# Nanobody substitutions against S-adenosylmethionine decarboxylase

The target is S-adenosylmethionine decarboxylase from Bacteroidota: MEHITPQHKSVTAHIYSLRLWIKTIEPEYLKETFDKLLSSTEFHVLNFSEYFFPVQGYTAIWLLAESHLAIHTFPQNGWCYIELSGCNKDKTNLFREQVGLMDFEIKWETPEMTESSPGDS

The starting nanobody, numbered sequentially along its chain, is: EVQLVESGGGLVQPGRSLTLSCAASGFTISNVTLGWYRQAPGKQRELVAAIGPSSTLYADSVKGRFTISRDNAKNSIYLQMNSLRPEDTALYYCAAKLGYGTISLYYWGQGTQVTVSS

Structure prediction before any mutation:
């Protein structure tokens, strides 16, 4: 009979979410920027999908080990919507601070990171 | 009144160092995002380095050569520029992002000129 180690620890299910807009829309810049940011904040990217709409803009999603990062551009007004979720508070906080340091206008939908949980066990 | 005053620019030879200073008044810098930006003739202004409460960010072109720092007691930020190259020649600006609600406003200094030439 295999020993089940205590390392099957109970993980409190918390989702930390950020939603914001940034005033930049160039797809290659956005992909490079967020590829680097995810790497430097140690989010593990499992898969990446993108699509170029002829008129309405650029959409991309990074599937993360912890959840996702999604972006969508609106060329008509020059904004990019960003949604990040993840299970790690520190990585999410670092992502938030780092995007706030970058050289673009930002409009925060979630001025502070939001936390969601189905309740404590 | 919010003010940012840069100093420390000048003419230097390639490979040498300079330290830029930015003294802030009208607000306390300790929890504020501040940064150094530069604009070379005929080019768009670009971010060089930014500093927040717990982390920093550098442009790729300056990583390993430039260091941004903050001294809360002096209400100032600094840019240590090492291994200067001719392409670092620009007008360097200090800027602060001061938030109000969900919106941040940029406040800019007047700039200090850095010229790297043999």
């Amino acid at each position: 009979m295999e020993h089940i180690t205590p390392q099957h620890k109970s993980v409190t299910a918390h989702i930390y979410s950020l939603r914001l807009w940034i005033k930049t829309i160039e797809p290659e810049y956005l992909k490079e920027t967020f590829d680097k940011l995810l790497s430097s904040t140690e989010f593990h990217v499992l898969n990446f999908s993108e699509y170029f709409f002829p008129v309405q803009g650029y959409t991309a999603i990074w599937l993360l080990a912890e959840s996702h990062l999604a972006i969508h551009t609106f060329p008509q007004n020059g904004w990019c919507y960003i949604e990040l979720s993840g299970c790690n508070k520190d990585k999410t906080n670092l992502f938030r601070e780092q995007v706030g340091l970058m050289d673009f206008e930002i409009k925060w939908e979630t001025p502070e990171m939001t936390e969601s949980s189905p309740g404590d066990s | 009144e919010v003010q940012l005053v840069e100093s420390g620019g000048g003419l230097v030879q390639p490979g040498r160092s300079l330290t830029l200073s930015c003294a802030a008044s009208g607000f306390t810098i300790s929890n504020v995002t501040l940064g150094w930006y530069r604009q070379a003739p005929g080019k768009q202004r670009e971010l060089v380095a930014a500093i927040g409460p717990s982390s920093t960010l550098y442009a790729d072109s300056v990583k390993g050569r430039f260091t941004i720092s903050r001294d809360n007691a002096k209400n100032s930020i600094y840019l240590q520029m090492n291994s200067l190259r001719p392409e670092d020649t620009a007008l360097y600006y200090c800027a602060a992002k001061l938030g109000y609600g969900t919106i941040s406003l940029y406040y800019w200094g007047q700039g200090t000129q850095v010229t790297v030439s043999s």

All structures and changes in binding described here are computed predictions, unconfirmed by measurement.

## G52H+S54K

What happens when two small CDR2 residues become histidine and lysine?

G52H+S54K is strongly disfavored by the calculation, so the starting design remains the baseline. Binder Gly52 grazes target Glu97 and Leu101, while binder Ser54 hydrogen-bonds to that glutamate. The mutant has no reliable pose, perhaps because the larger side chains crowd this close approach.

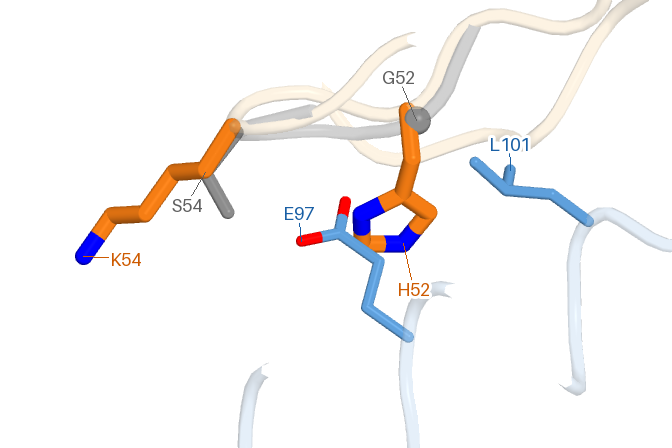
G52H+S54K laid onto the baseline pose, with old side chains gray, new ones orange, and target Glu97 and Leu101 blue. Each close-up shows one of several predicted models, with close polar atoms joined by dashes; the text follows the consensus of the predictions, so the two can differ.

## I51V

Does trimming one carbon from binder Ile51 matter?

I51V is inferior by the score and is dropped. Either CDR2 residue only brushes target Leu101, and binder Lys97 gains a hydrogen bond to the backbone of target Phe104. The contacts do not explain the decline.

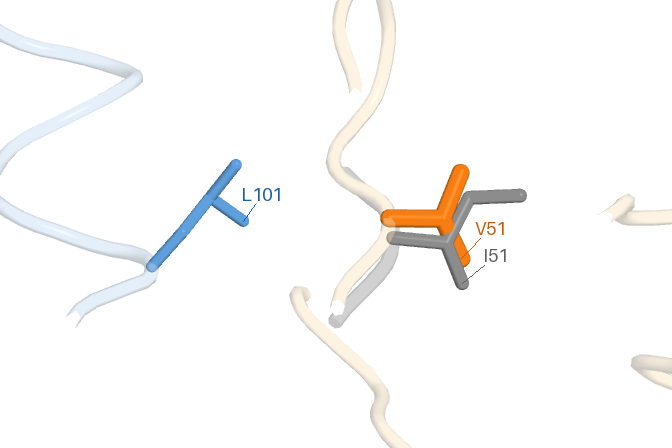
I51V beside target Leu101.

## K97L+T102W

How does CDR3 fare with two hydrophobic replacements?

The calculation heavily disfavors K97L+T102W. In the baseline, binder Lys97 hydrogen-bonds to the backbone of target Gly100 and Met102, and binder Thr102 rests against target Pro111. The mutant cannot be placed with confidence. Leucine cannot donate those bonds, though tryptophan's bulk may also contribute.

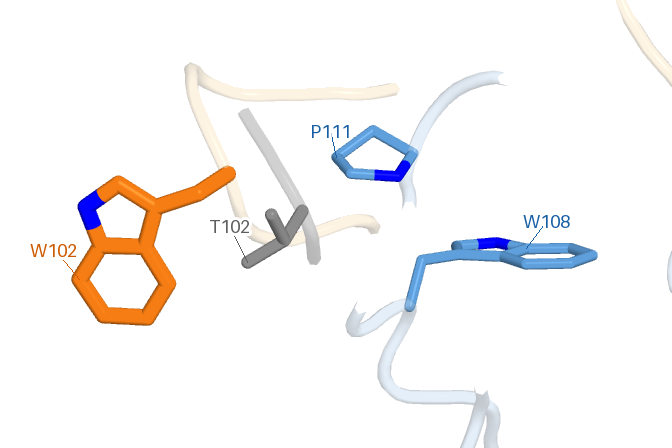
T102W laid onto the baseline pose, near target Trp108 and Pro111.

## N31G+Y106F

What if CDR1 loses an amide and CDR3 a hydroxyl?

N31G+Y106F is disfavored, and the baseline stands. Binder position 31 has no consistent target contact with either residue. Binder Tyr106 skims target Met102, Asp103 and Phe104, whereas phenylalanine makes no lasting contact in this mutant. Glycine might loosen CDR1, but the two effects cannot be separated.

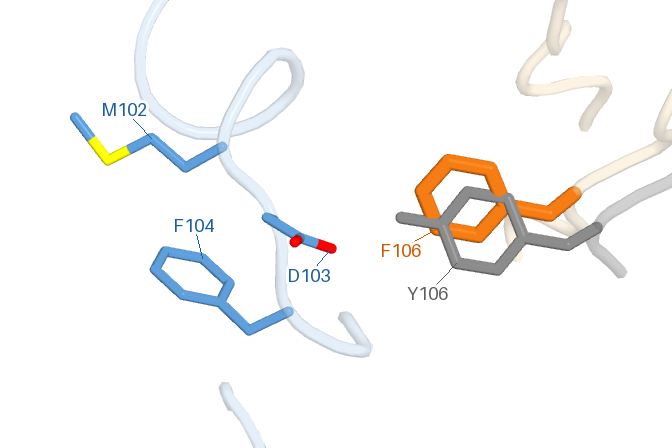
Y106F with target Met102, Asp103 and Phe104.

## T33N+T56S

What comes of exchanging two threonines for other polar residues?

T33N+T56S is superior by the score and becomes the baseline. In CDR1, Asn33 keeps threonine's contact with target Leu101 and adds a hydrogen bond to the backbone of target Gly100. In CDR2, Ser56 preserves a bond from its own backbone to target Gln98. Asparagine's longer reach plausibly helps, although neither substitution is tested alone.

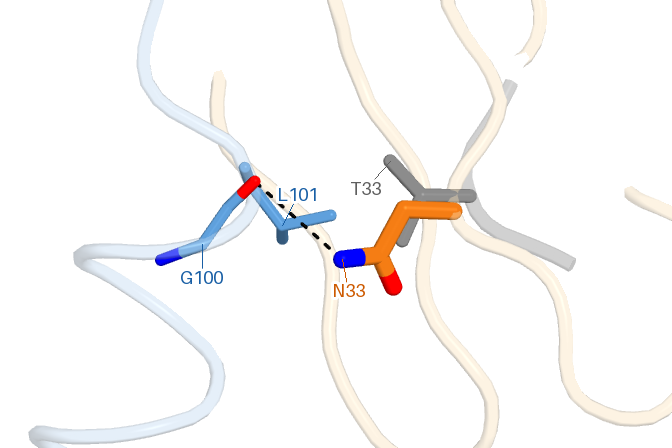
T33N beside target Gly100 and Leu101.

## S56T+I103F

How does restoring binder Thr56 combine with an aromatic ring in CDR3?

The calculation favors S56T+I103F, and both substitutions carry forward. Binder position 56 still bonds to target Gln98 through its backbone. Where binder Ile103 only grazes target Ile106, phenylalanine lies against target Trp79 and Lys107. The gain may come from the ring meeting an aromatic neighbor and lysine's nonpolar stem.

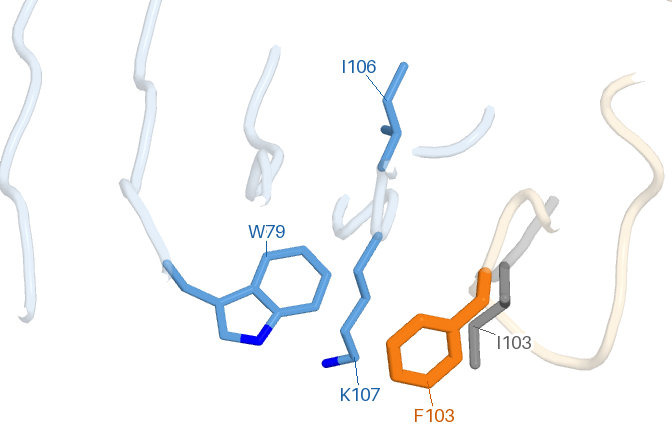
I103F with target Trp79, Ile106 and Lys107.

## K97S+Y106R

What follows from moving a positive charge within CDR3?

K97S+Y106R scores as inferior and is set aside. In the baseline, binder Lys97 hydrogen-bonds to the backbone of target Gly100, Met102 and Phe104, and binder Tyr106 to target Asp103 and the Phe104 backbone.

The mutant sits differently: its Ser97 lightly meets target Leu94, Glu97 and Gln98, while its Arg106 contacts target Leu94 and forms a salt bridge with target Glu97. That pairing apparently does not compensate for the lost network.

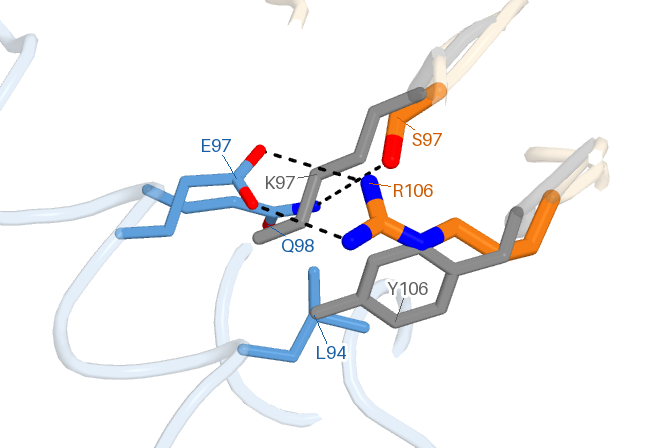
K97S+Y106R with the old binder laid onto the new pose, near target Leu94, Glu97 and Gln98.

## L57I+T102I

What does isoleucine do when placed in both CDR2 and CDR3?

L57I+T102I is far inferior by the score. Binder position 57 still contacts target Leu101 and Met102. Binder position 102 keeps its backbone hydrogen bond with target Trp108 and adds contact with target Lys107. However, binder Ser55 and Thr56 both lose their bonds to target Gln98, suggesting that branching near the backbone shifts CDR2.

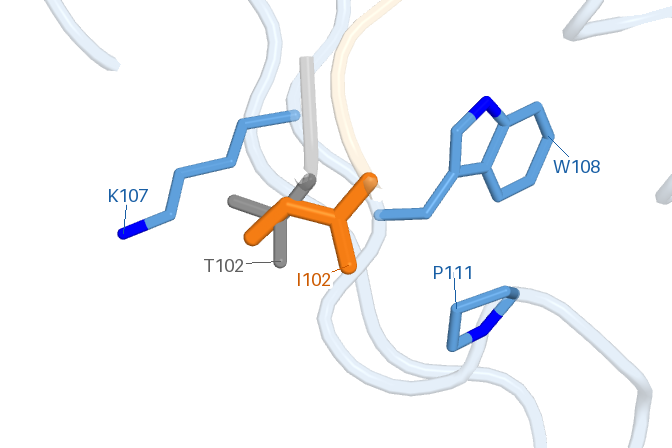
T102I with target Lys107, Trp108 and Pro111.

## A50F

How does a ring compare with the methyl group of binder Ala50?

A50F is sharply disfavored by the calculation. This CDR2 alanine sits against target Leu101, and with phenylalanine no dependable pose emerges. The space probably fits only a small side chain, however hydrophobic its partner.

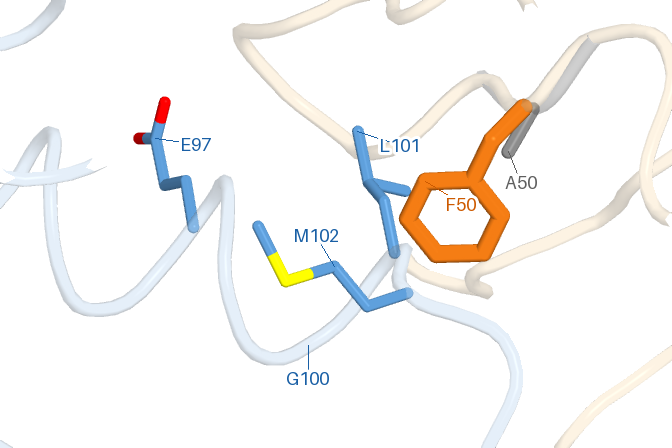
A50F laid onto the baseline pose, near target Glu97, Gly100, Leu101 and Met102.

## N33V+I51W

What about valine in CDR1 together with tryptophan in CDR2?

By the score, N33V+I51W is greatly inferior. Binder Asn33 bonds to the backbone of target Gly100 and contacts target Leu101, which binder Ile51 just reaches. The mutant's placement is uncertain. Valine cannot make the amide's hydrogen bond, and tryptophan may distort CDR2.

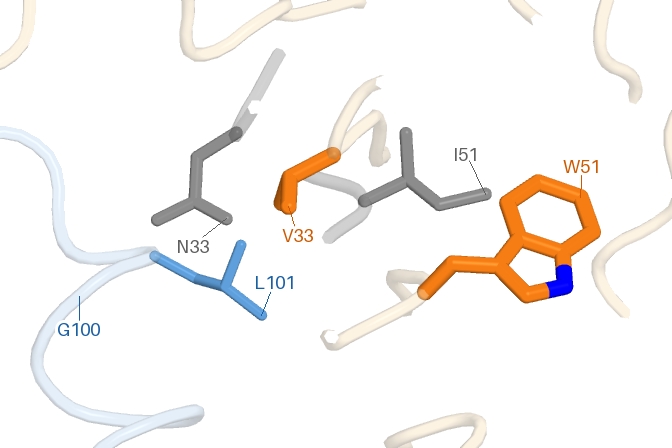
N33V+I51W with target Gly100 and Leu101.

## A50L+S54D

How does CDR2 respond to added bulk and a negative charge?

The calculation strongly disfavors A50L+S54D and settles on no pose. Leucine may overfill the space between binder Ala50 and target Leu101. Aspartate replaces binder Ser54, a hydrogen-bond partner of target Glu97, with a like charge that could repel it.

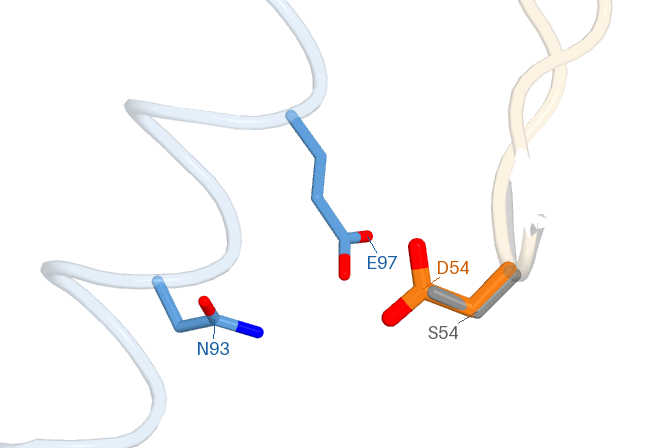
S54D laid onto the baseline pose, near target Asn93 and Glu97.

## S55Y+T102Y

What if two small hydroxyl-bearing residues become tyrosines?

S55Y+T102Y scores as far inferior, leaving the baseline unchanged. In CDR2, Ser55 hydrogen-bonds to target Glu97 and Gln98, and in CDR3, Thr102 pairs backbones with target Trp108. No trustworthy complex is predicted for the mutant. A ring may not fit against the target helix where serine does, though either tyrosine could contribute.

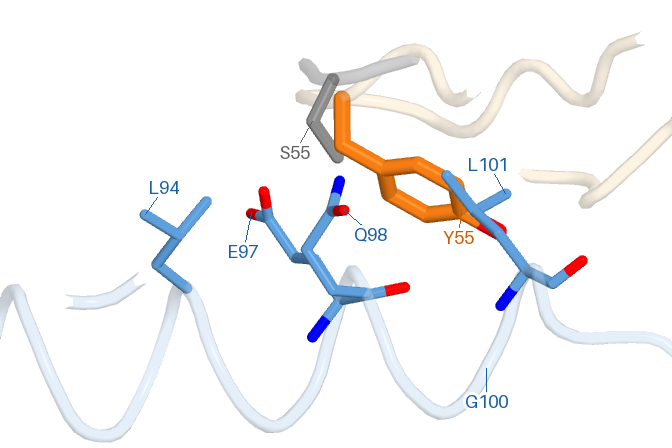
S55Y laid onto the baseline pose, near target Leu94, Glu97, Gln98, Gly100 and Leu101.

## T102G+F103L

What is the effect of shrinking two neighbors in CDR3?

T102G+F103L is favored by the calculation and becomes the baseline. Binder Gly102 retains the backbone bond with target Trp108. Binder Leu103 keeps phenylalanine's contact with target Lys107 but not Trp79, and binder Ser104 loses a hydrogen bond to target Trp108. These losses do not explain the gain, though glycine might let the loop lie more easily along the target strand.

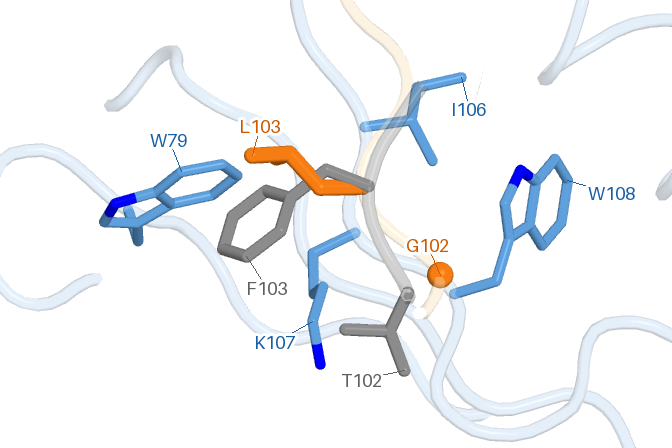
T102G+F103L with target Trp79, Ile106, Lys107 and Trp108.

## G102Y

How does tyrosine alone fare at binder position 102?

G102Y is inferior by the score, so glycine stays. Tyrosine preserves the backbone bond with target Trp108 and adds packing against target Trp108 and Pro111. The extra contact may come at a cost to the shape of CDR3.

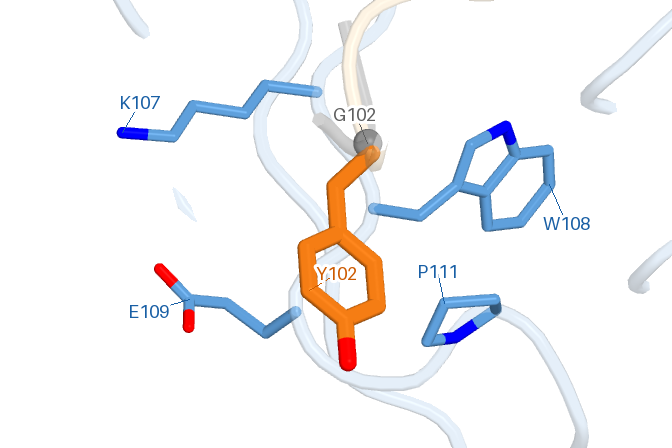
G102Y with target Lys107, Trp108, Glu109 and Pro111.

## I51F+K97I

What results from phenylalanine in CDR2 and isoleucine in CDR3?

I51F+K97I is heavily disfavored by the calculation and has no well-defined pose. Binder Ile51 scarcely meets target Leu101, but binder Lys97 bonds to the backbone of target Gly100, Met102 and Phe104. Isoleucine would leave those carbonyls without their donor, a likely cost, although the added ring may also interfere.

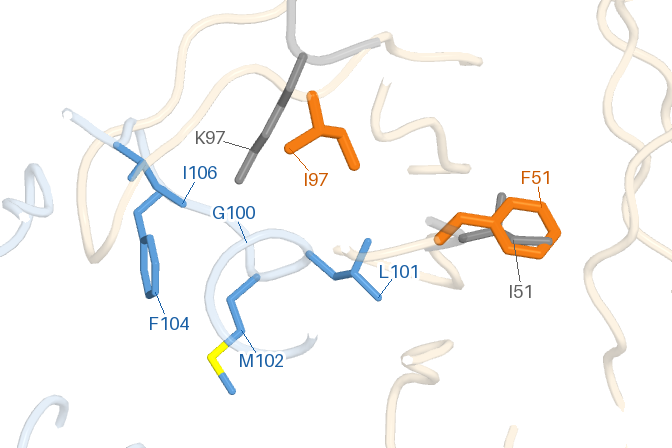
I51F+K97I laid onto the baseline pose, near target Gly100, Leu101, Met102, Phe104 and Ile106.

## N33Y+Y106M

What happens when CDR1 gains a tyrosine and CDR3 trades one for methionine?

The score rates N33Y+Y106M far inferior. Binder Asn33 bonds to the backbone of target Gly100. Binder Tyr106 bonds to target Asp103 and the Phe104 backbone while lying against target Phe104 and Glu105. The mutant lacks a reliable pose, possibly from crowding at binder position 33, loss of the ring at 106, or both.

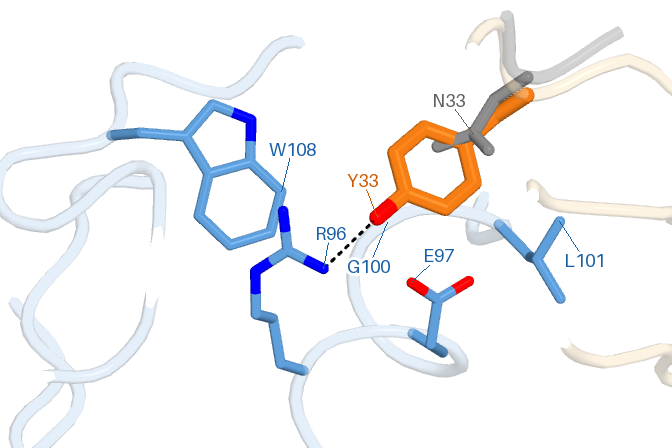
N33Y with target Arg96, Glu97, Gly100, Leu101 and Trp108.

## Y106F

What does removing only the hydroxyl of binder Tyr106 do?

Y106F is superior by the score and is kept. Phenylalanine gives up tyrosine's hydrogen bonds to target Asp103 and Phe104, but nestles against both and against target Glu105, to which its backbone now bonds. Binder Leu105 also gains contact with that glutamate, while binder Ser55 loses its bond to target Gln98.

The plain ring may let CDR3 settle closer. The same substitution is disfavored alongside N31G in the starting design, so either that partner or the different surrounding sequence probably accounts for the contrast.

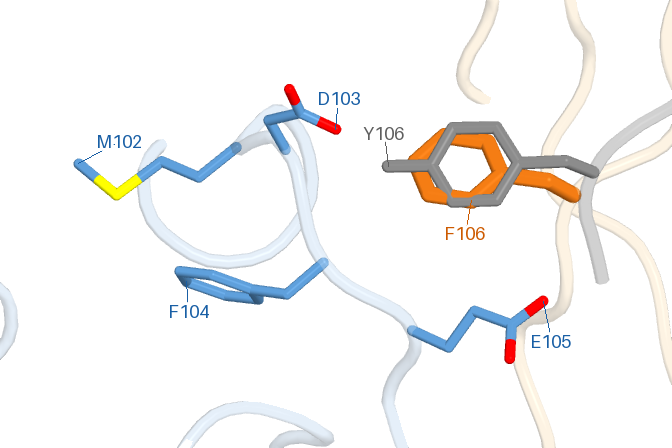
Y106F with target Met102, Asp103, Phe104 and Glu105.

## T33N+T102G+I103L+Y106F

Which design ranks highest overall?

The nanobody carrying T33N+T102G+I103L+Y106F does. It is far superior to the start by the score, and its interface is predicted with confidence.

Its sequence is: EVQLVESGGGLVQPGRSLTLSCAASGFTISNVNLGWYRQAPGKQRELVAAIGPSSTLYADSVKGRFTISRDNAKNSIYLQMNSLRPEDTALYYCAAKLGYGGLSLFYWGQGTQVTVSS

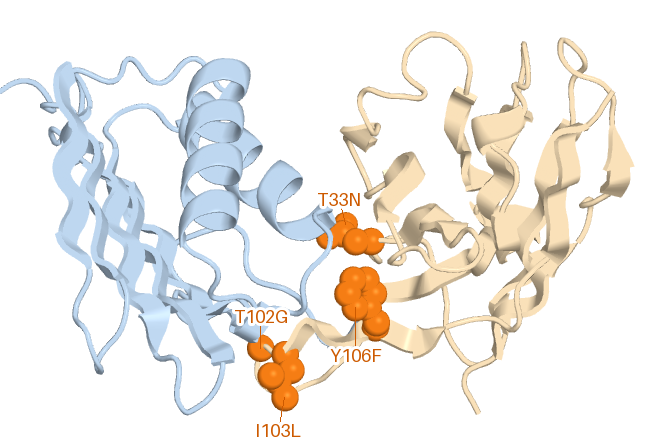
The final complex, with the target pale blue, the binder pale orange, and side chains that differ from the start as orange spheres.

What does this target want from a binder?

Along the target loop, the predictions favor hydrogen-bond donors that reach exposed backbone: binder Lys97 for target Gly100, Met102 and Phe104, and binder Asn33 for target Gly100. Binder Ala50 and Leu57 supply compact nonpolar surfaces around target Leu101, while small, polar Ser54 and the Thr56 backbone in CDR2 meet target Glu97 and Gln98. The binder's framework holds target Asp103 through packing by Tyr37 and Leu47 and a salt bridge from Arg45.

In CDR3, the predictions favor Gly102 and Ser104 pairing backbones with target Trp108 and Ile106, respectively. Hydrophobic binder Leu103, Leu105 and Phe106 cover the stretch from target Asp103 to Lys107.

Single substitutions argue against a ring at binder position 50, valine at 51 and tyrosine at 102. Paired ones suggest, less certainly, avoiding replacement of binder Lys97, nonpolar or bulky residues at 33, isoleucine at 57, and bulk or charge at 52, 54 and 55. Overall, the predictions favor close backbone contact over simply adding side-chain surface.